# Side-chain swaps in a minibinder for a bacterial enzyme

The target is a bacterial protein of the isocitrate lyase/phosphoenolpyruvate mutase family. Its site combines a strand available for backbone pairing with helices that present nonpolar side chains.

Target sequence: AAVEAAPALPFPFTLCARAENFLHGREDLDDTLRRLRAYADAGADVLYAPGLNRREQIVAVLEAVAPKPINVLVGSPRLELSLDELEALGVKRVSLGSNLARVAFGAFHQAAQALARRDLEATRAAMPFDRINDLFR

Starting binder, 77 residues: SDPDRLQAFVEDTATRPDGTESTMSMPLPLDGKISGDTIIRNMLVSFRAGLVAAGKSPEEIERILADLERRLRELFQ

The binder's first strand pairs with target K92 through L96, while its two helices meet the target around A101 and F136. All structures and binding outcomes here are computed estimates, and none has been measured. Each trial alters the incumbent, the best design so far, and its swaps carry forward only if predicted binding improves.

## Trial 1: S22H

Should I expect S22H to leave binding intact, or change it?

Prediction: Leave it intact. In the binder's second strand, S22 makes a backbone hydrogen bond to target E4, whereas histidine finds no lasting partner. That bond appears dispensable.

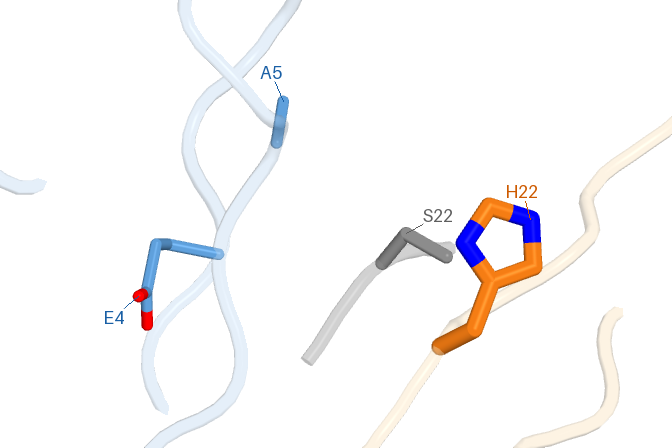
S22H near target E4 and A5, with the old side chain gray, the new one orange and target residues blue. These views use one predicted model apiece and draw its polar contacts as dashes; the text goes by what most predictions agree on, which may be fewer bonds.

## Trial 2: F9L, E11D, E21Q

Do F9L, E11D and E21Q favour binding or disfavour it?

Prediction: They disfavour it. Beforehand, first-strand F9 and E11 meet target R93 through packing and a salt bridge, and second-strand E21 lies against target E4. The variant cannot be placed reliably, so its contacts are unknown. Shorter aspartate might miss the salt bridge, but no swap is isolated.

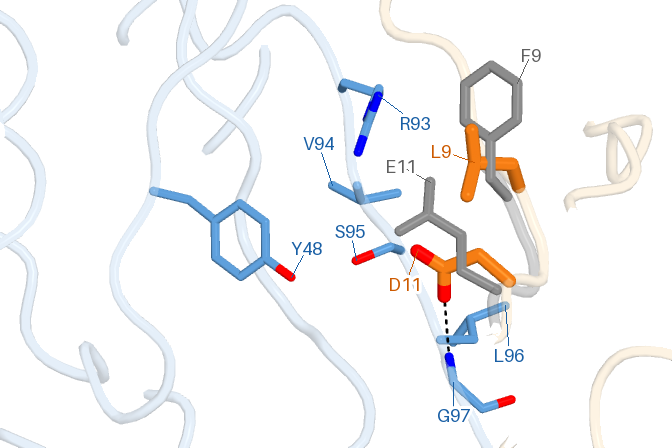
F9L and E11D beside target R93 through G97.

## Trial 3: L6A

What happens to binding when the binder carries L6A?

Prediction: It probably deteriorates. From a binder loop, L6 nestles among target L83, E87 and V91 through V94. No trustworthy pose emerges with alanine, whose lone methyl group presumably leaves this pocket underfilled.

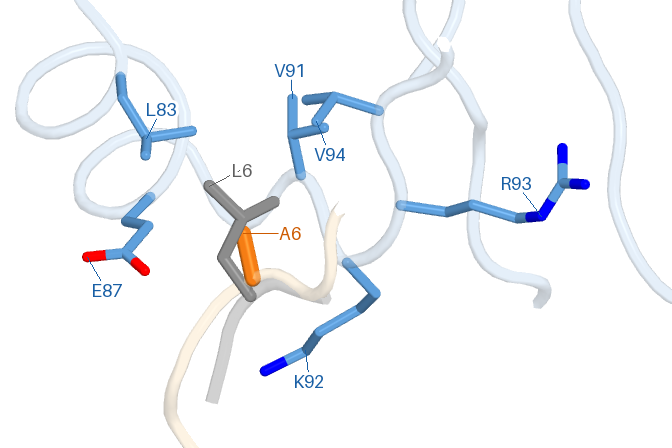
L6A among target L83, E87 and V91 through V94.

## Trial 4: S46Y

Does S46Y improve, impair or maintain binding?

Prediction: It likely improves binding. In the binder's first helix, serine hydrogen-bonds to the backbone of target G97, S98 and A101 but packs only against A101. Tyrosine keeps the G97 bond and rests against all three. The broader coverage seems to outweigh the losses, which include binder E11's backbone bond to target L96. Y46 joins the incumbent.

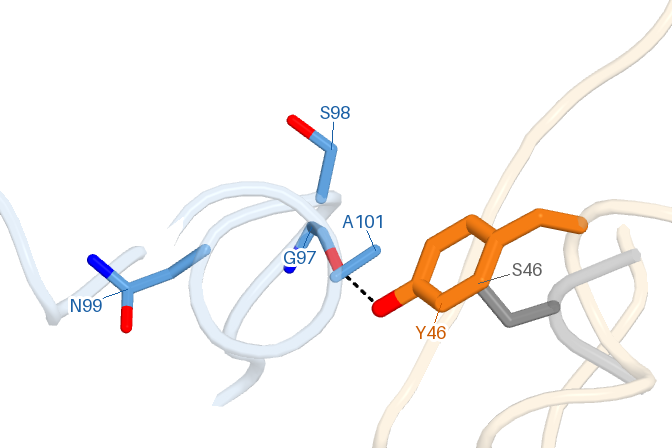
S46Y near target G97, S98 and A101, with the old binder laid onto the new pose.

## Trial 5: L6M

Should I expect L6M to change binding?

Prediction: Yes, for the better. Methionine retains most of leucine's pocket contacts, trading target R93 for L86, and binder E11 regains its bond to target L96. A longer, flexible nonpolar chain plausibly reaches deeper. The incumbent now carries M6 and Y46.

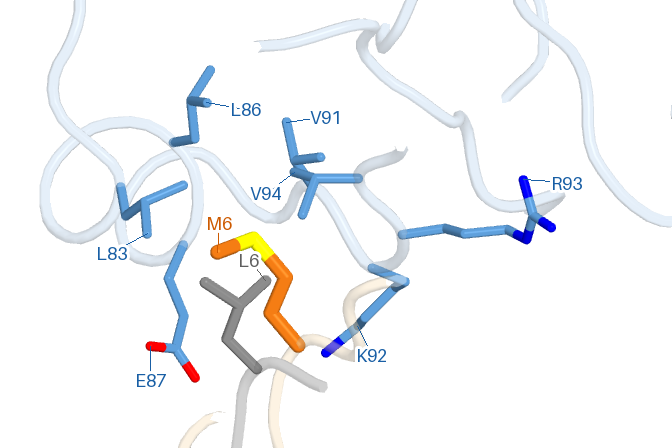
L6M among target L83, L86, E87 and V94.

## Trial 6: F9Y, V10L, E11K

Do F9Y, V10L and E11K favour binding or disfavour it?

Prediction: They strongly disfavour it. In the first strand, Y9 adds contact with target S95, and L10 settles against target L96 and L100. However, K11 loses glutamate's salt bridge to target R93 and its backbone pairing, and the binder shifts. Repulsion between lysine and arginine is a reasonable suspect, though the swaps are not separated.

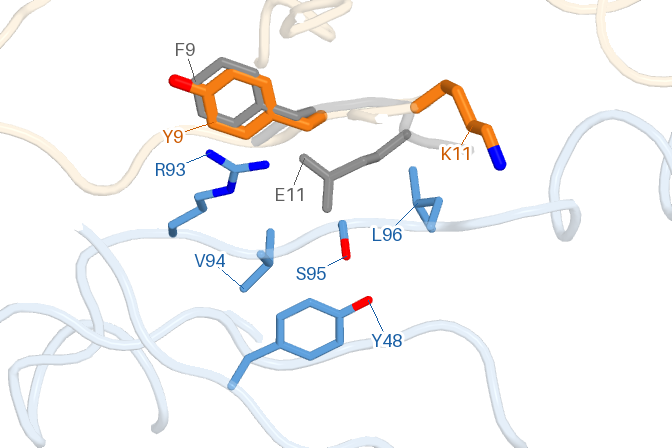
F9Y and E11K beside target R93 through L96.

## Trial 7: M6L, M26D, Y46S

What happens to binding with M6L, M26D and Y46S?

Prediction: It probably deteriorates. Leucine gives up target L86, and serine gives up packing against target G97 and S98. Second-strand position 26 has no stable contact either way. The binder shifts, breaking its salt bridge to target R93. Undoing two earlier gains could explain the result, leaving the role of M26D unclear.

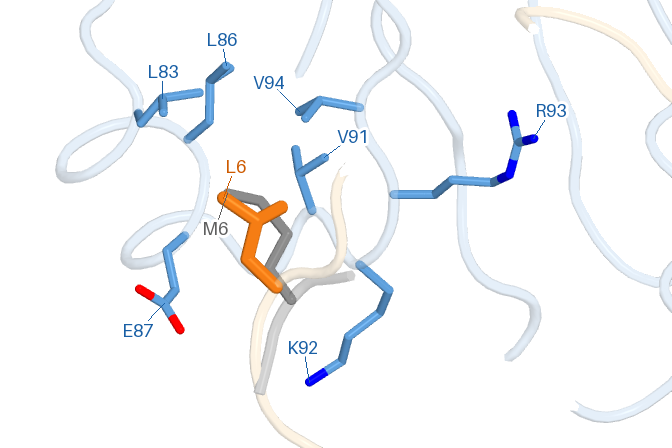
M6L among target L83, L86, E87 and V94.

## Trial 8: F76L

Would F76L improve, impair or maintain binding?

Prediction: It likely maintains binding. From the binder's second helix, both side chains lean on target I132 and F136, so an aromatic ring seems unnecessary. The incumbent keeps F76.

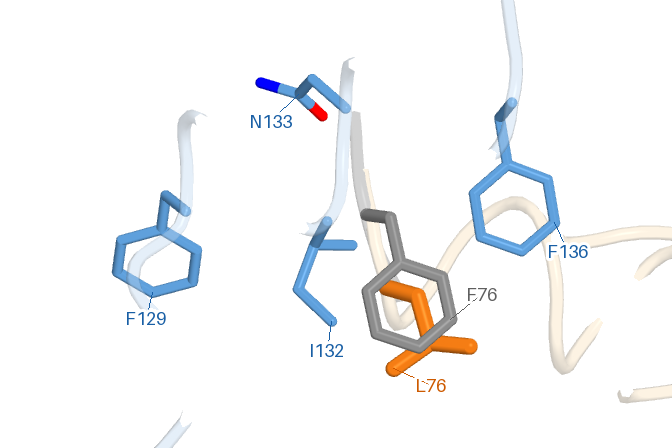
F76L beside target I132 and F136.

## Trial 9: M6S, F9Y, F76L

Should I expect M6S, F9Y and F76L to leave binding intact, or change it?

Prediction: Change it, much for the worse. Binder Y9 and L76 preserve their predecessors' contacts. S6 gains a hydrogen bond to the backbone of target V91 but forfeits all of methionine's packing. An emptied pocket would agree with L6A, although F9Y may contribute.

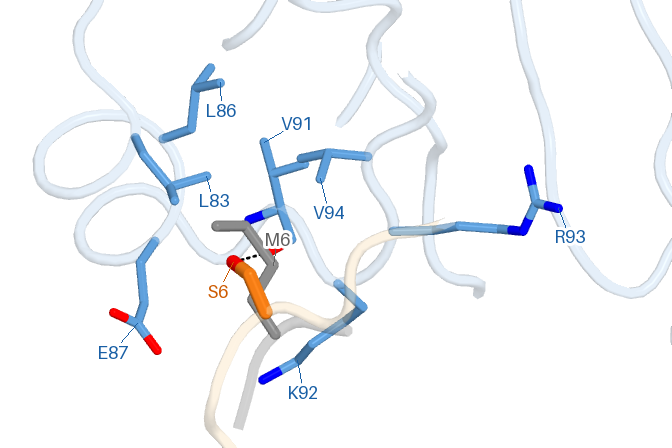
M6S among target L83, L86, E87 and V91.

## Trial 10: Q7D

Does Q7D favour binding or disfavour it?

Prediction: It disfavours it. This first-strand position still pairs with the backbone of target K92 and V94, but binder R5 loses its salt bridge to target E87. The new negative charge may compete for R5, and aspartate generally suits strands poorly.

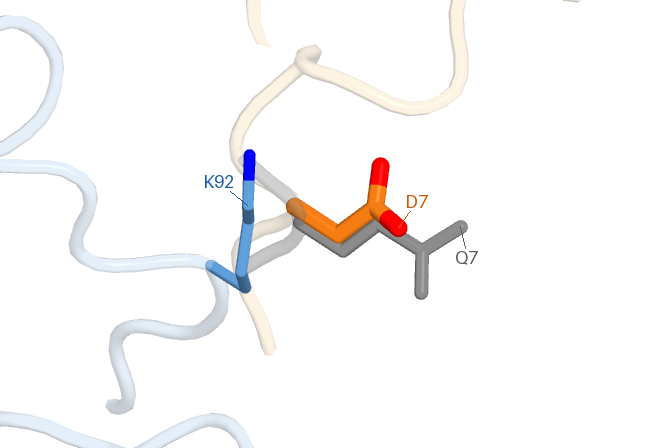
Q7D beside target K92.

## Trial 11: Y46F

What happens to binding when the binder carries Y46F?

Prediction: It probably deteriorates. Without its hydroxyl, the ring loses the hydrogen bond to target G97 and leaves G97 and S98, lying against A101 and F105. Tyrosine's advantage therefore seems to involve a polar anchor as well as bulk.

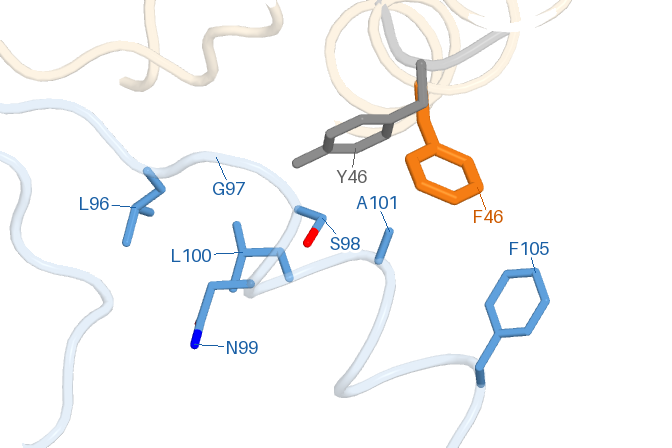
Y46F near target G97, S98, A101 and F105.

## Trial 12: E62V

Does E62V improve, impair or maintain binding?

Prediction: It likely maintains binding. Neither residue at this second-helix position steadily engages the target, which may be why removing the charge matters little.

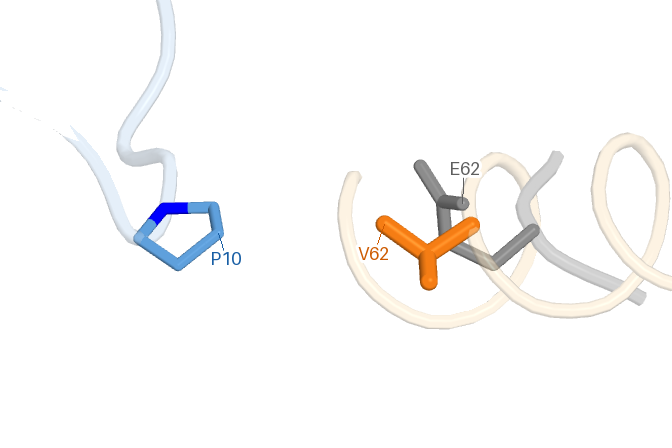
E62V with target P10.

## Trial 13: S22F

Should I expect S22F to leave binding intact, or change it?

Prediction: Leave it intact. The incumbent's S22 has no persistent target contact, and phenylalanine creates none. As with histidine, a larger side chain seems to add nothing.

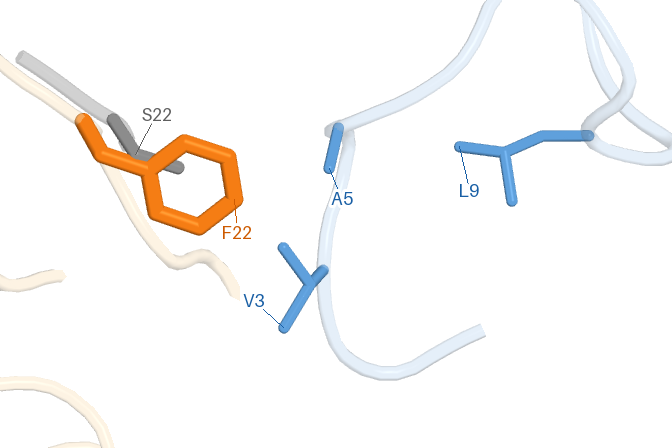
S22F with target V3, A5 and L9.

## Trial 14: F76Q

Does F76Q favour binding or disfavour it?

Prediction: It disfavours it. Glutamine still touches target F136 but loses I132. Its amide is probably a poor match for this nonpolar patch, where shedding water earns no hydrogen bond in return.

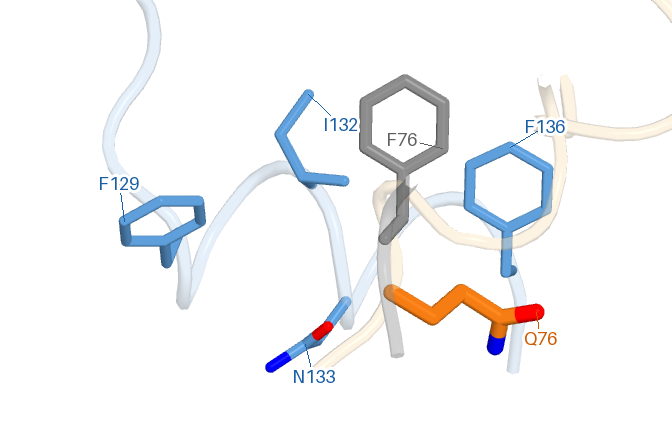
F76Q beside target I132 and F136.

## Trial 15: F9V, E21W, F76V

What happens to binding with F9V, E21W and F76V?

Prediction: It probably stays level. Binder V9 preserves the strand pairing and adds target S95, while V76 still meets target I132 and F136. W21 exchanges a salt bridge with target R18 and a like-charge approach to E4 for packing against V3 and E4. The swaps may each be neutral or may cancel out.

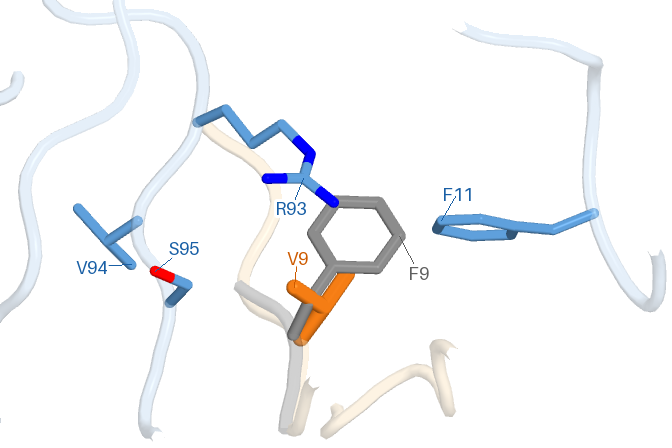
F9V beside target R93, V94 and S95.

## Trial 16: F76Y

Would F76Y improve, impair or maintain binding?

Prediction: It likely impairs binding. The ring still meets target I132 and F136, although binder E11 and M43 lose contacts with target L96 and A101, respectively. As with glutamine, a polar group seems costly on this patch.

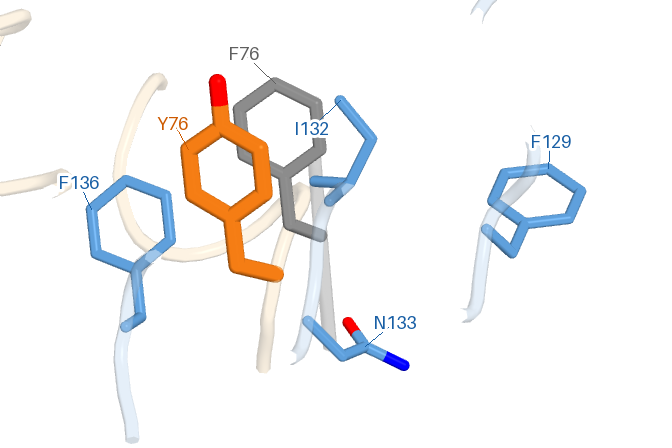
F76Y beside target I132 and F136.

## Trial 17: E21T

Should I expect E21T to change binding?

Prediction: No, it stays about the same. Threonine only grazes target E4. Removing glutamate ends both its attraction to target R18 and its repulsion from E4, effects that may balance.

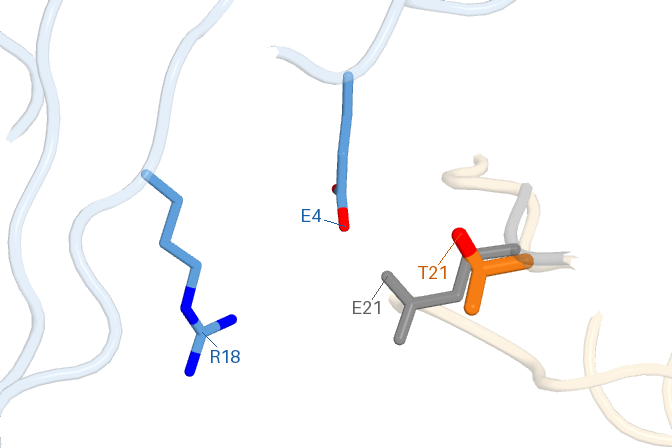
E21T near target E4 and R18.

## Trial 18: D12I, M24I, F76L

Do D12I, M24I and F76L favour binding or disfavour it?

Prediction: They favour it. First-strand I12 rests on target G97, where aspartate has no steady contact. Second-strand position 24 remains uninvolved, and L76 holds target F136 but not I132. Since F76L alone is neutral, the isoleucines are the likelier cause, perhaps through new packing or their preference for strands. All three swaps enter the incumbent.

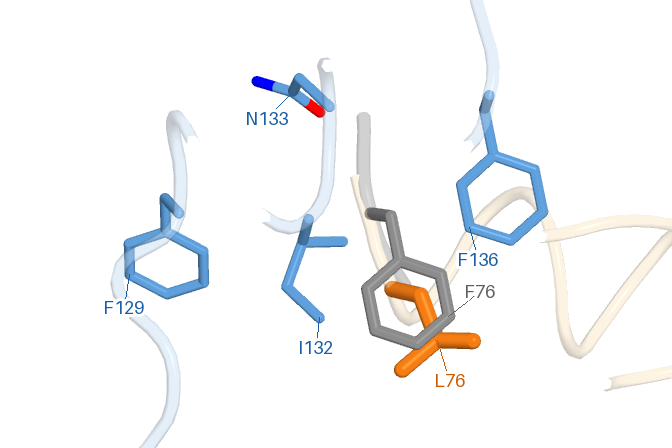
F76L beside target I132 and F136.

## Trial 19: R16A, N42V, F47A

What happens to binding with R16A, N42V and F47A?

Prediction: It probably improves. First-strand R16 and first-helix N42 and F47 lack stable target contacts in the incumbent, and of their replacements only V42 even brushes the target, at L100. Elsewhere, binder I12 gains target S98 and Y46 gains target L100, while binder R73 loses target F136. The binder may settle more snugly, but the contacts do not clearly explain the gain. All three swaps are kept.

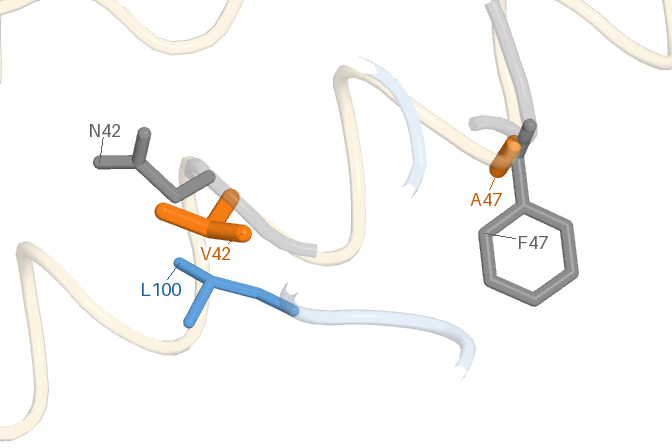
N42V and F47A near target L100.

## What the predictions favour

The best design comes from trial 19 and carries L6M, D12I, R16A, M24I, N42V, S46Y, F47A and F76L. It is predicted to bind far better than the start, with a confidently modelled interface.

Final sequence: SDPDRMQAFVEITATAPDGTESTISMPLPLDGKISGDTIIRVMLVYARAGLVAAGKSPEEIERILADLERRLRELLQ

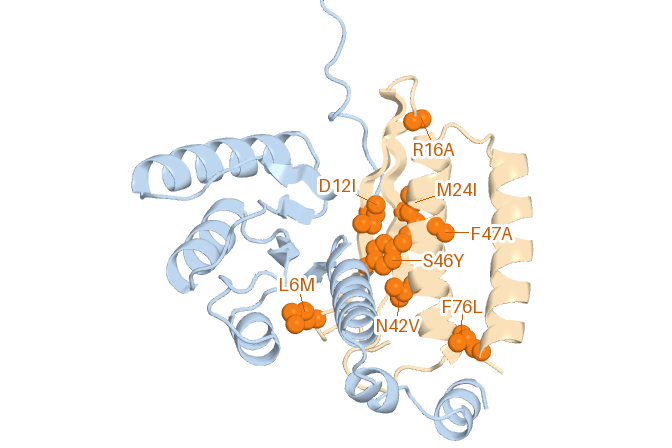
The final complex, with the target pale blue, the binder pale orange and side chains that differ from the start as orange spheres.

The predictions favour a binder strand whose positions 7, 9 and 11 pair with the backbone of target K92, V94 and L96, supported by salt bridges from binder R5 to target E87 and binder E11 to target R93. Binder position 6 does best with a long nonpolar chain, with methionine ahead of leucine. Position 46 prefers tyrosine, which combines packing with a hydrogen bond to target G97. Position 76 suits a wholly nonpolar residue against target F136. Isoleucine at 12 adds packing, though it is tested only alongside other swaps.

The same predictions argue against small side chains at binder position 6, aspartate at 7, serine or phenylalanine at 46, and polar groups at 76. Replacing binder E11 also looks risky, on evidence from combined swaps alone.